Q: The target is the major tail protein from Lactobacillaceae, or possibly one domain of it.

Target sequence: MTDTKNDTVKLVTGVSDAFLVMKTASETSNSAPTYDTQVWRLPTLKKVGFKGNGKSVDIYGSSKKFATISQETGVEVSVSHLGFPIELLDLMRGEVAKNGVTFTTTTPKSLPEFAFGFIGNKQDGEHDGIWLPSVTLDPAMNEEWETGEDEFKEADLDMTLNAAGLRNSQVYATKYSSMRESAADFSIENFFKQVIFDEESLAAAVSAATTPASEG

Starting minibinder: GEEEAEERARELFAELIRENEPGASEEDLEGAAEAFRLYIRLRREAREAGESPVNRFFKFFAEGEDVSEEALNFFFDVDDVYDELIERARS

Co-folded model of the target and the binder:
Amino acid sequence: MTDTKNDTVKLVTGVSDAFLVMKTASETSNSAPTYDTQVWRLPTLKKVGFKGNGKSVDIYGSSKKFATISQETGVEVSVSHLGFPIELLDLMRGEVAKNGVTFTTTTPKSLPEFAFGFIGNKQDGEHDGIWLPSVTLDPAMNEEWETGEDEFKEADLDMTLNAAGLRNSQVYATKYSSMRESAADFSIENFFKQVIFDEESLAAAVSAATTPASEG
Amino acid sequence: GEEEAEERARELFAELIRENEPGASEEDLEGAAEAFRLYIRLRREAREAGESPVNRFFKFFAEGEDVSEEALNFFFDVDDVYDELIERARS
């Protein structure tokens, strides 16, 4: 005699890999985002936390200076400093290095948008996958480790990412779980080959996963 | 009815936590209960808005509402098991 119902329920035990994909074009209210084909994988992800911090920048009078950044969610990410590609960090900051030098200015700039994903490990080898399709790097963090932290240090790299809903759909997150029956024939690896942010992108990913690479 | 099934499902989730996390503290169990009640609310709102409960959670969270760290740890677990626990609660 066995109780198989309890055997199918698994709890989260930690996190593992993180994934990052830069947007190549931001969405509008009437158009979907587009993403780069390069998926950056961060195999030394240590921690993902969430903070409930909505932040607004008020627009004052006729001398308007800034747009409101409301409905953003802080996501704390910890990853091994030595495993973070500097090219990726430059992309997230919207910086171009010349001869190893980047320039910081006093004028506000629009930070590049990207998708951030991670794997949540569960008991018995099960896992969740989550995409946050529209995030930006919180610029306050750049000073702490950009200003001369010794790469020899094994300190964690702690980042805050500000997550938002896509402008066309208000999708903040998509989630895959290997525990669902509907996950048959679609793996966590398939989920992270590209950003999944709507039903069309999911359908394309499912089709690619069930059809050997071939057509155009 | 439905409220009764939801209450039983929450108790089943607490039992699941105790069985699978023997070192769970009272704060963990309170967080699990908080996560379950929040999930019920957000699932109902998500159904009315035509979105997933996880997506609704991010909108709720983005509005700056406070959620304990313990509840954050369990919210996605609830999303994974909710349908199973509700089915058990009704039988």

All structures and outcomes here are computational predictions, not experimental measurements.

In the first trial, what does tryptophan in place of the binder's Phe13 do?

A: It scores about level with the starting design, which remains the parent sequence. Phe13, in helix 1, only grazes the target's Leu11. The larger indole rests against that leucine, and the binder's Phe58 gains a backbone hydrogen bond to target Thr73, but the added contact brings no clear benefit.

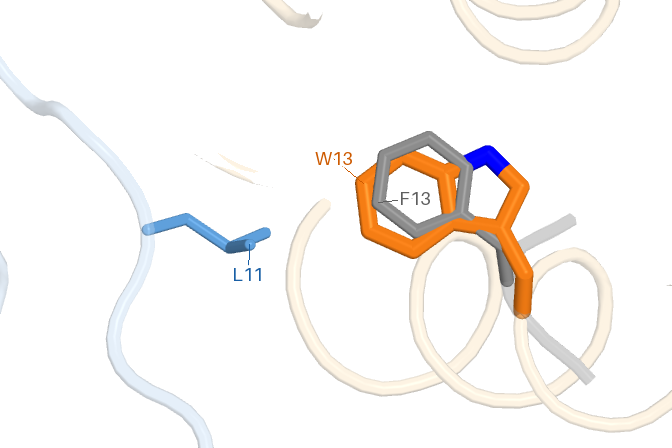
Tryptophan in place of Phe13 beside target Leu11, with the old side chain gray, the new one orange and the target blue. Each close-up shows one of several predicted models, with close polar atoms joined by dashes; the discussion ignores those that don't recur across predictions.

Q: And histidine in place of Asn73 in the binder?

A: Predicted affinity is higher, and this variant becomes the parent sequence. Asn73, in helix 4, has no lasting contact with the target, while histidine just reaches target Val12. Elsewhere, binder Phe58 gains a backbone hydrogen bond to target Thr73, and binder Asp80 loses a hydrogen bond to target Ser177. These small changes do not clearly explain the gain.

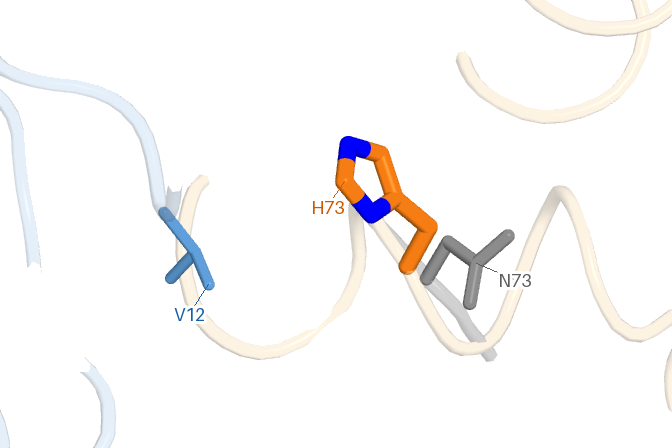
Histidine in place of Asn73, with target Val12.

Q: What about aspartate in place of Phe61, together with asparagine in place of Glu65?

A: The pair scores far below the parent sequence and is dropped. Phe61, in binder helix 3, lies against the target's Phe50, Lys51, Gly52 and Thr73, whereas the loop residue Glu65 only brushes Gly52. The variant has no reliable binding pose. Putting a charge where a ring covers the target is plausibly costly, though the trial does not separate the substitutions.

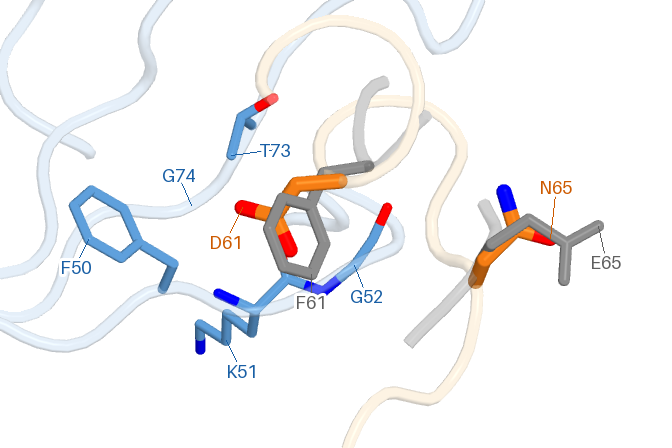
Aspartate in place of Phe61 and asparagine in place of Glu65, overlaid on the parent's pose near target Phe50, Lys51, Gly52 and Thr73.

Q: How does glutamine in place of Asp79 fare?

A: The calculation strongly disfavors it. Asp79, in binder helix 4, forms salt bridges with the target's Lys175 and Arg180. Glutamine can hydrogen bond but has no negative charge to offer this basic pair, which may be part of why the variant cannot be placed with confidence.

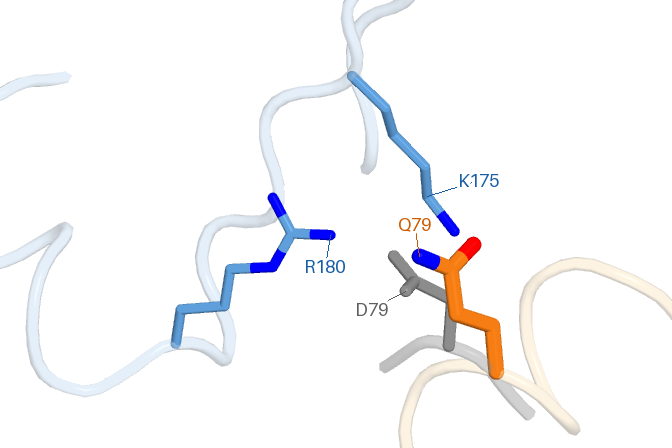
Glutamine in place of Asp79, with target Lys175 and Arg180.

Q: What happens with histidine in place of Phe76?

A: It is predicted to destabilize the complex greatly, leaving no dependable pose. From helix 4, Phe76 nestles against the target's Phe50, Ile130 and Lys175, and its backbone hydrogen bonds to that lysine. Histidine keeps a ring, but a smaller, more polar one that probably suits this greasy patch poorly.

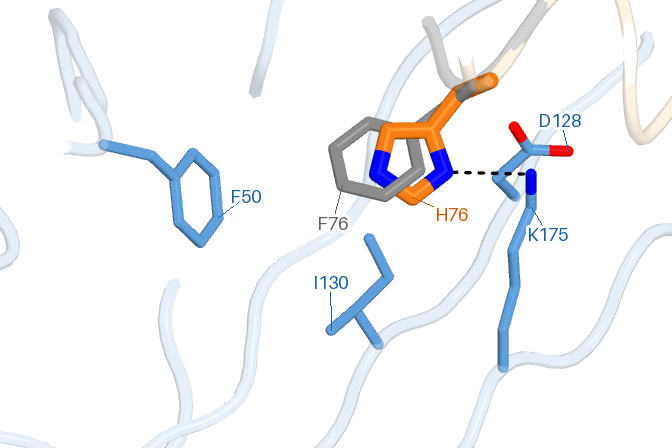
Histidine in place of Phe76, among target Phe50, Asp128, Ile130 and Lys175.

Q: Suppose the binder has aspartate in place of Asn55 and glutamine in place of Arg88?

A: Predicted affinity is much lower, and the binding mode is uncertain. Asn55, in helix 3, hydrogen bonds to the backbone of target Gln170, Tyr172 and Ala173. Arg88, in helix 4, bonds to target Asn6 and Thr8. Aspartate resembles asparagine in shape but cannot donate hydrogen bonds to backbone carbonyls. That is a likely problem, although losing the arginine may also matter.

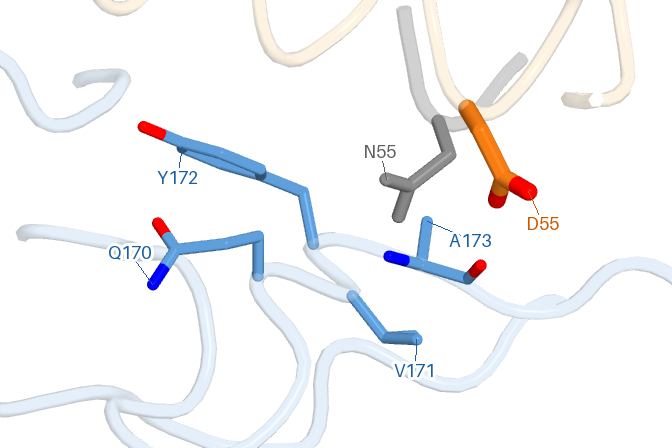
Aspartate in place of Asn55, with target Gln170, Val171, Tyr172 and Ala173.

Q: And arginine in place of both Asn55 and Glu65?

A: This also scores far below the parent sequence, with no trustworthy pose. Besides its hydrogen bonds, Asn55 fits against target Val171 and Tyr172, and arginine is probably too long to do the same. The charge reversal at binder position 65, on the fringe of the interface, could contribute too.

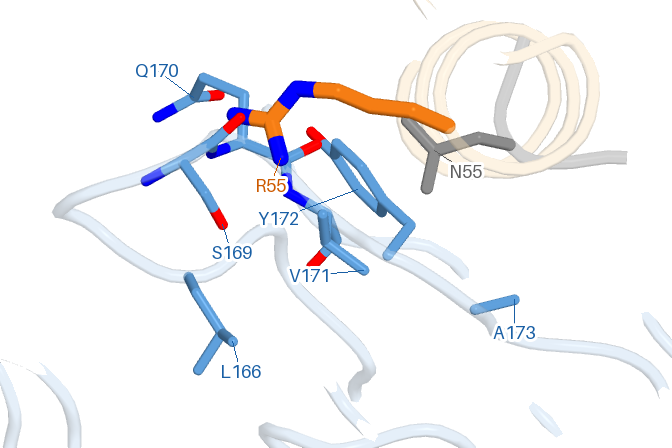
Arginine in place of Asn55, laid onto the parent's pose near target Gln170, Val171, Tyr172 and Ala173.

Q: What comes of serine in place of Asn20 with tyrosine in place of Asp79?

A: The calculation heavily disfavors the combination, and no convincing complex emerges. Asn20, in helix 1, leans on target Leu11, which the shorter serine may not reach. Tyrosine cannot reproduce the salt bridges to target Lys175 and Arg180. The earlier glutamine result suggests that losing Asp79 could be enough, but the serine's share is unknown.

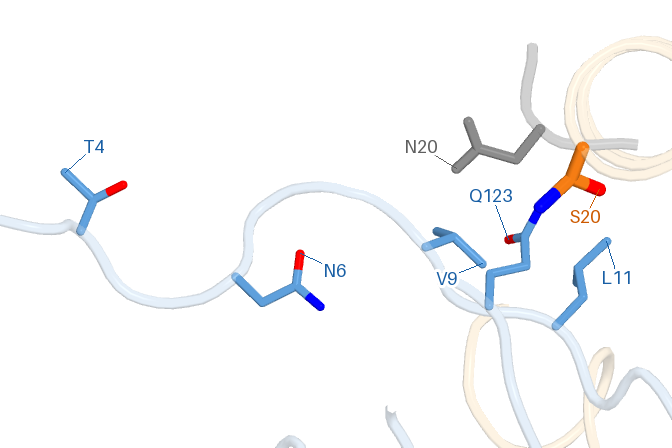
Serine in place of Asn20, near target Val9, Leu11 and Gln123.

Q: How about arginine in place of Leu16 and glycine in place of Ala62?

A: Predicted affinity falls sharply, and the pose is unresolved. Leu16, in helix 1, touches target Asn6 and Val9. Ala62, in helix 3, meets target Gln71, Glu72 and Tyr172, with a backbone hydrogen bond to Thr73. Arginine brings charge to a partly nonpolar contact, while glycine removes a methyl group and tends to loosen helices. Either could be responsible.

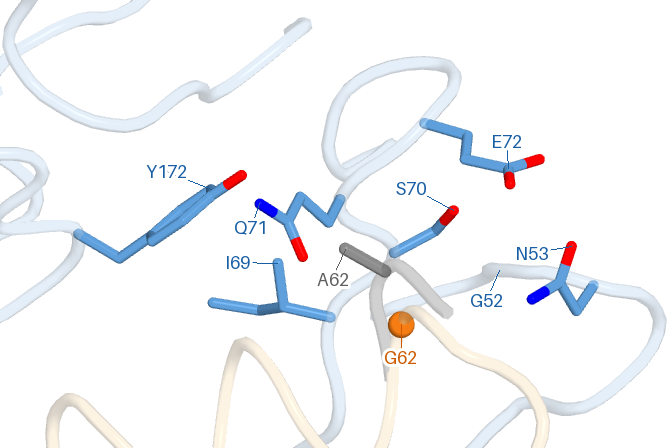
Glycine in place of Ala62, near target Gln71, Glu72 and Tyr172.

Q: What of tryptophan in place of Asn55 plus leucine in place of Ala62?

A: Together they are predicted to destabilize the complex severely. Both original residues are small and lie against target Tyr172, so bulkier ones may crowd helix 3 away from it. Tryptophan is also unlikely to reproduce the asparagine's bonds to the target backbone. Without a reliable pose, this remains an inference.

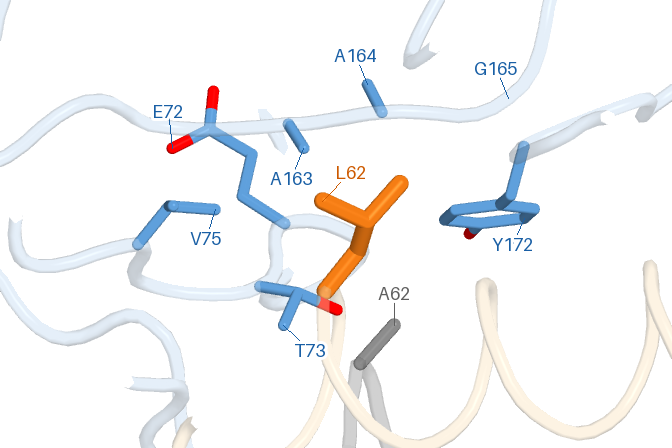
Leucine in place of Ala62, superimposed on the parent's pose near target Glu72, Thr73, Val75 and Tyr172.

Q: Does leucine in place of Phe58 change anything?

A: It scores far below the parent sequence and leaves the binder's placement in doubt. Phe58, in helix 3, sits among the target's Phe50, Thr73, Leu132, Tyr172 and Ala173. Leucine is hydrophobic too, so this pocket seems to need the size and flat face of the ring.

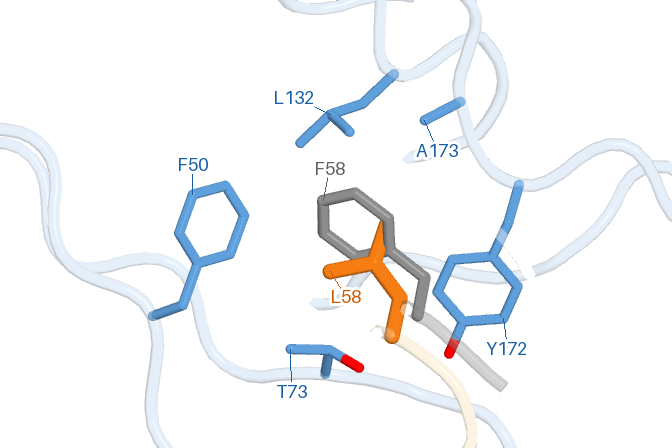
Leucine in place of Phe58, among target Phe50, Thr73, Leu132, Tyr172 and Ala173.

Q: What about glutamate in place of Asp28 and isoleucine in place of Phe61?

A: This pair scores above the parent sequence, and both substitutions are carried forward. Position 28, in helix 2, makes no steady target contact with either residue. Ile61 gives up the ring's contacts for one with target Val75, and the binder shifts. Its Val54, Phe58 and Ala62 gain contacts with target Lys175, Val75 and Gly74, respectively, while the backbone hydrogen bonds to target Thr73 and the Ala62 contact with target Gln71 disappear. A smaller nonpolar side chain may let helix 3 settle better, though the trial does not isolate it.

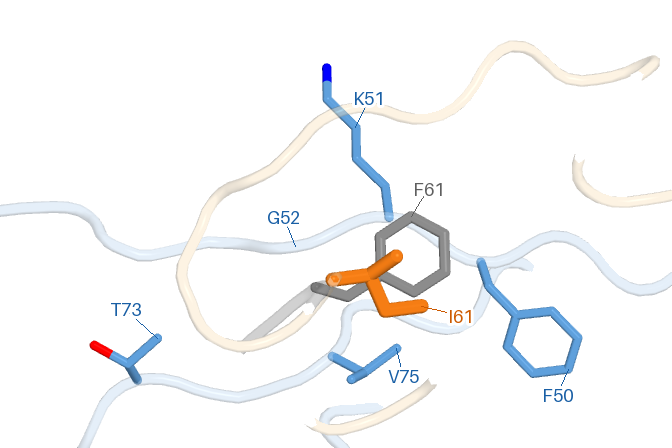
Isoleucine in place of Phe61, with target Phe50, Lys51, Gly52, Thr73 and Val75.

Q: And arginine in place of Lys59 with aspartate in place of Ala62?

A: Predicted affinity is essentially unchanged, so the parent sequence stays. In helix 3, Arg59 keeps the lysine's contact with target Tyr172 but loses Gln170. Asp62 still touches target Gly74 and Tyr172 and adds hydrogen bonds to both, reaching the glycine's backbone. Binder Asn55 also gains contact with Tyr172. The cost of stripping water from a carboxylate may offset the new bonds.

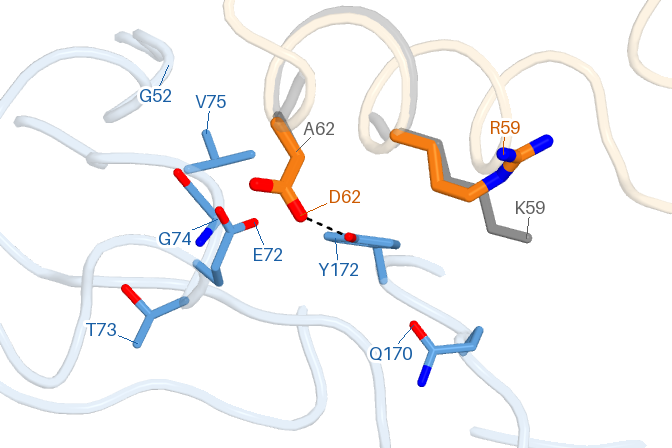
Aspartate in place of Ala62 and arginine in place of Lys59, near target Gly74, Gln170 and Tyr172.

Q: How does isoleucine in place of Asp77 do?

A: It is disfavored by the calculation and not kept. Asp77, in helix 4, touches target Leu11, hydrogen bonds to the backbone of Val12 and forms a salt bridge with Lys122. Isoleucine retains only the Leu11 contact, which apparently cannot make up for the lost polar interactions.

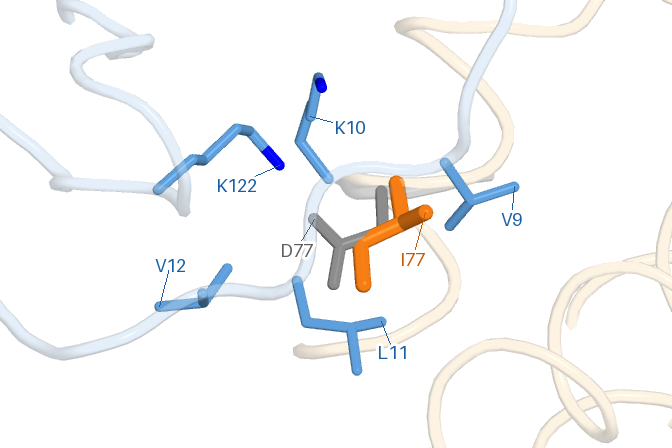
Isoleucine in place of Asp77, near target Leu11, Val12 and Lys122.

Q: What does glutamate in place of Asp79 give?

A: Lower predicted affinity, so aspartate stays. The salt bridges to target Lys175 and Arg180 survive, but a backbone hydrogen bond to Arg180 is lost, and binder Phe76 parts from target Phe50. The extra methylene may nudge helix 4 out of position, suggesting that length matters here as well as charge.

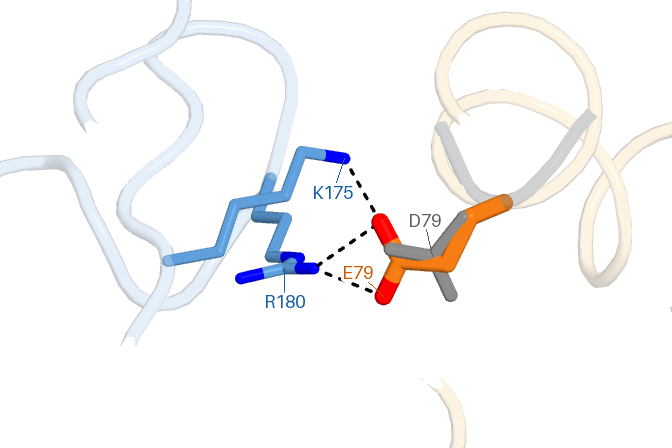
Glutamate in place of Asp79, with target Lys175 and Arg180.

Q: What happens with glutamine in place of Asn20 and histidine in place of Val81?

A: They are predicted to stabilize the complex, and both enter the parent sequence. Asn20 only skims target Val9 and Gln123, whereas the longer glutamine rests on Val9 and hydrogen bonds to its backbone and to Gln123. In helix 4, Val81 hardly reaches target Met179, but histidine lies against Val9, Lys10 and Met179 and bonds to the Lys10 backbone. Binder Glu21 and Ala62 also gain hydrogen bonds to target Gln123 and Gly54, respectively, although binder Asp77 comes close to the like-charged target Asp128. Both new side chains seem to bridge gaps, and neither can be credited alone.

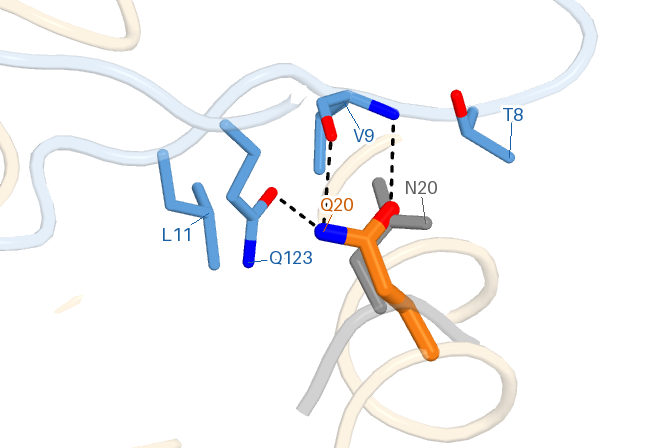
Glutamine in place of Asn20, with target Thr8, Val9, Leu11 and Gln123.

Q: And lysine in place of Leu16 with leucine in place of Asp80?

A: That variant scores far below the parent sequence and has no credible pose. Leu16 rests on target Asp7 and Val9. Asp80, in helix 4, forms salt bridges with target Lys122 and Lys175 and a hydrogen bond with Ser177. Leucine would ease repulsion from target Asp128 but forfeit those bonds, while lysine puts a charge beside Val9. Both may contribute.

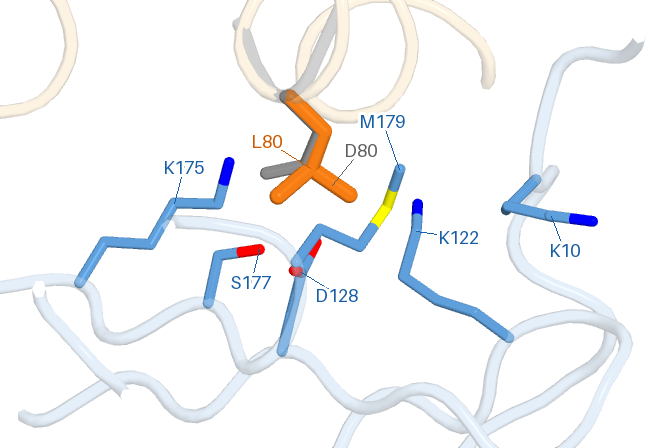
Leucine in place of Asp80, overlaid on the parent's pose near target Lys122, Asp128, Lys175 and Ser177.

Q: Which design comes out best overall?

A: The one with glutamine in place of Asn20, glutamate in place of Asp28, isoleucine in place of Phe61, and histidine in place of both Asn73 and Val81. It scores far above the starting design, and its interface is predicted with moderate confidence.

Final sequence: GEEEAEERARELFAELIREQEPGASEEELEGAAEAFRLYIRLRREAREAGESPVNRFFKFIAEGEDVSEEALHFFFDVDDHYDELIERARS

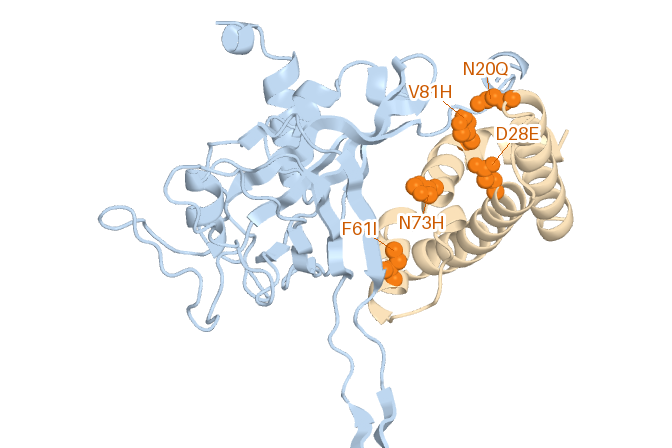
The whole final complex, with the target pale blue, the binder pale orange and the side chains that differ from the start as orange spheres.

Q: What does this target want from a binder?

A: The predictions favor a nonpolar core flanked by closely fitted polar groups. Binder Phe58 fills the pocket around target Phe50, Leu132 and Tyr172, and binder Phe76 covers target Ile130 and Lys175. Nearby, binder Asn55 offers a compact amide to the target backbone, though it is never changed alone, and position 61 accommodates nonpolar isoleucine.

Along helix 4, the calculations favor aspartates at 77, 79 and 80, facing the target's Lys122, Lys175 and Arg180, with single substitutions supporting the first two. At the edge, they favor Gln20 and His81 together, long enough to reach the backbone of target Val9 and Lys10.

They argue against shrinking Phe58, making position 76 polar, neutralizing those aspartates or lengthening Asp79. On the weaker evidence of paired substitutions, they also disfavor bulk or charge at binder position 55, a negative charge at 61 and a positive charge at 16.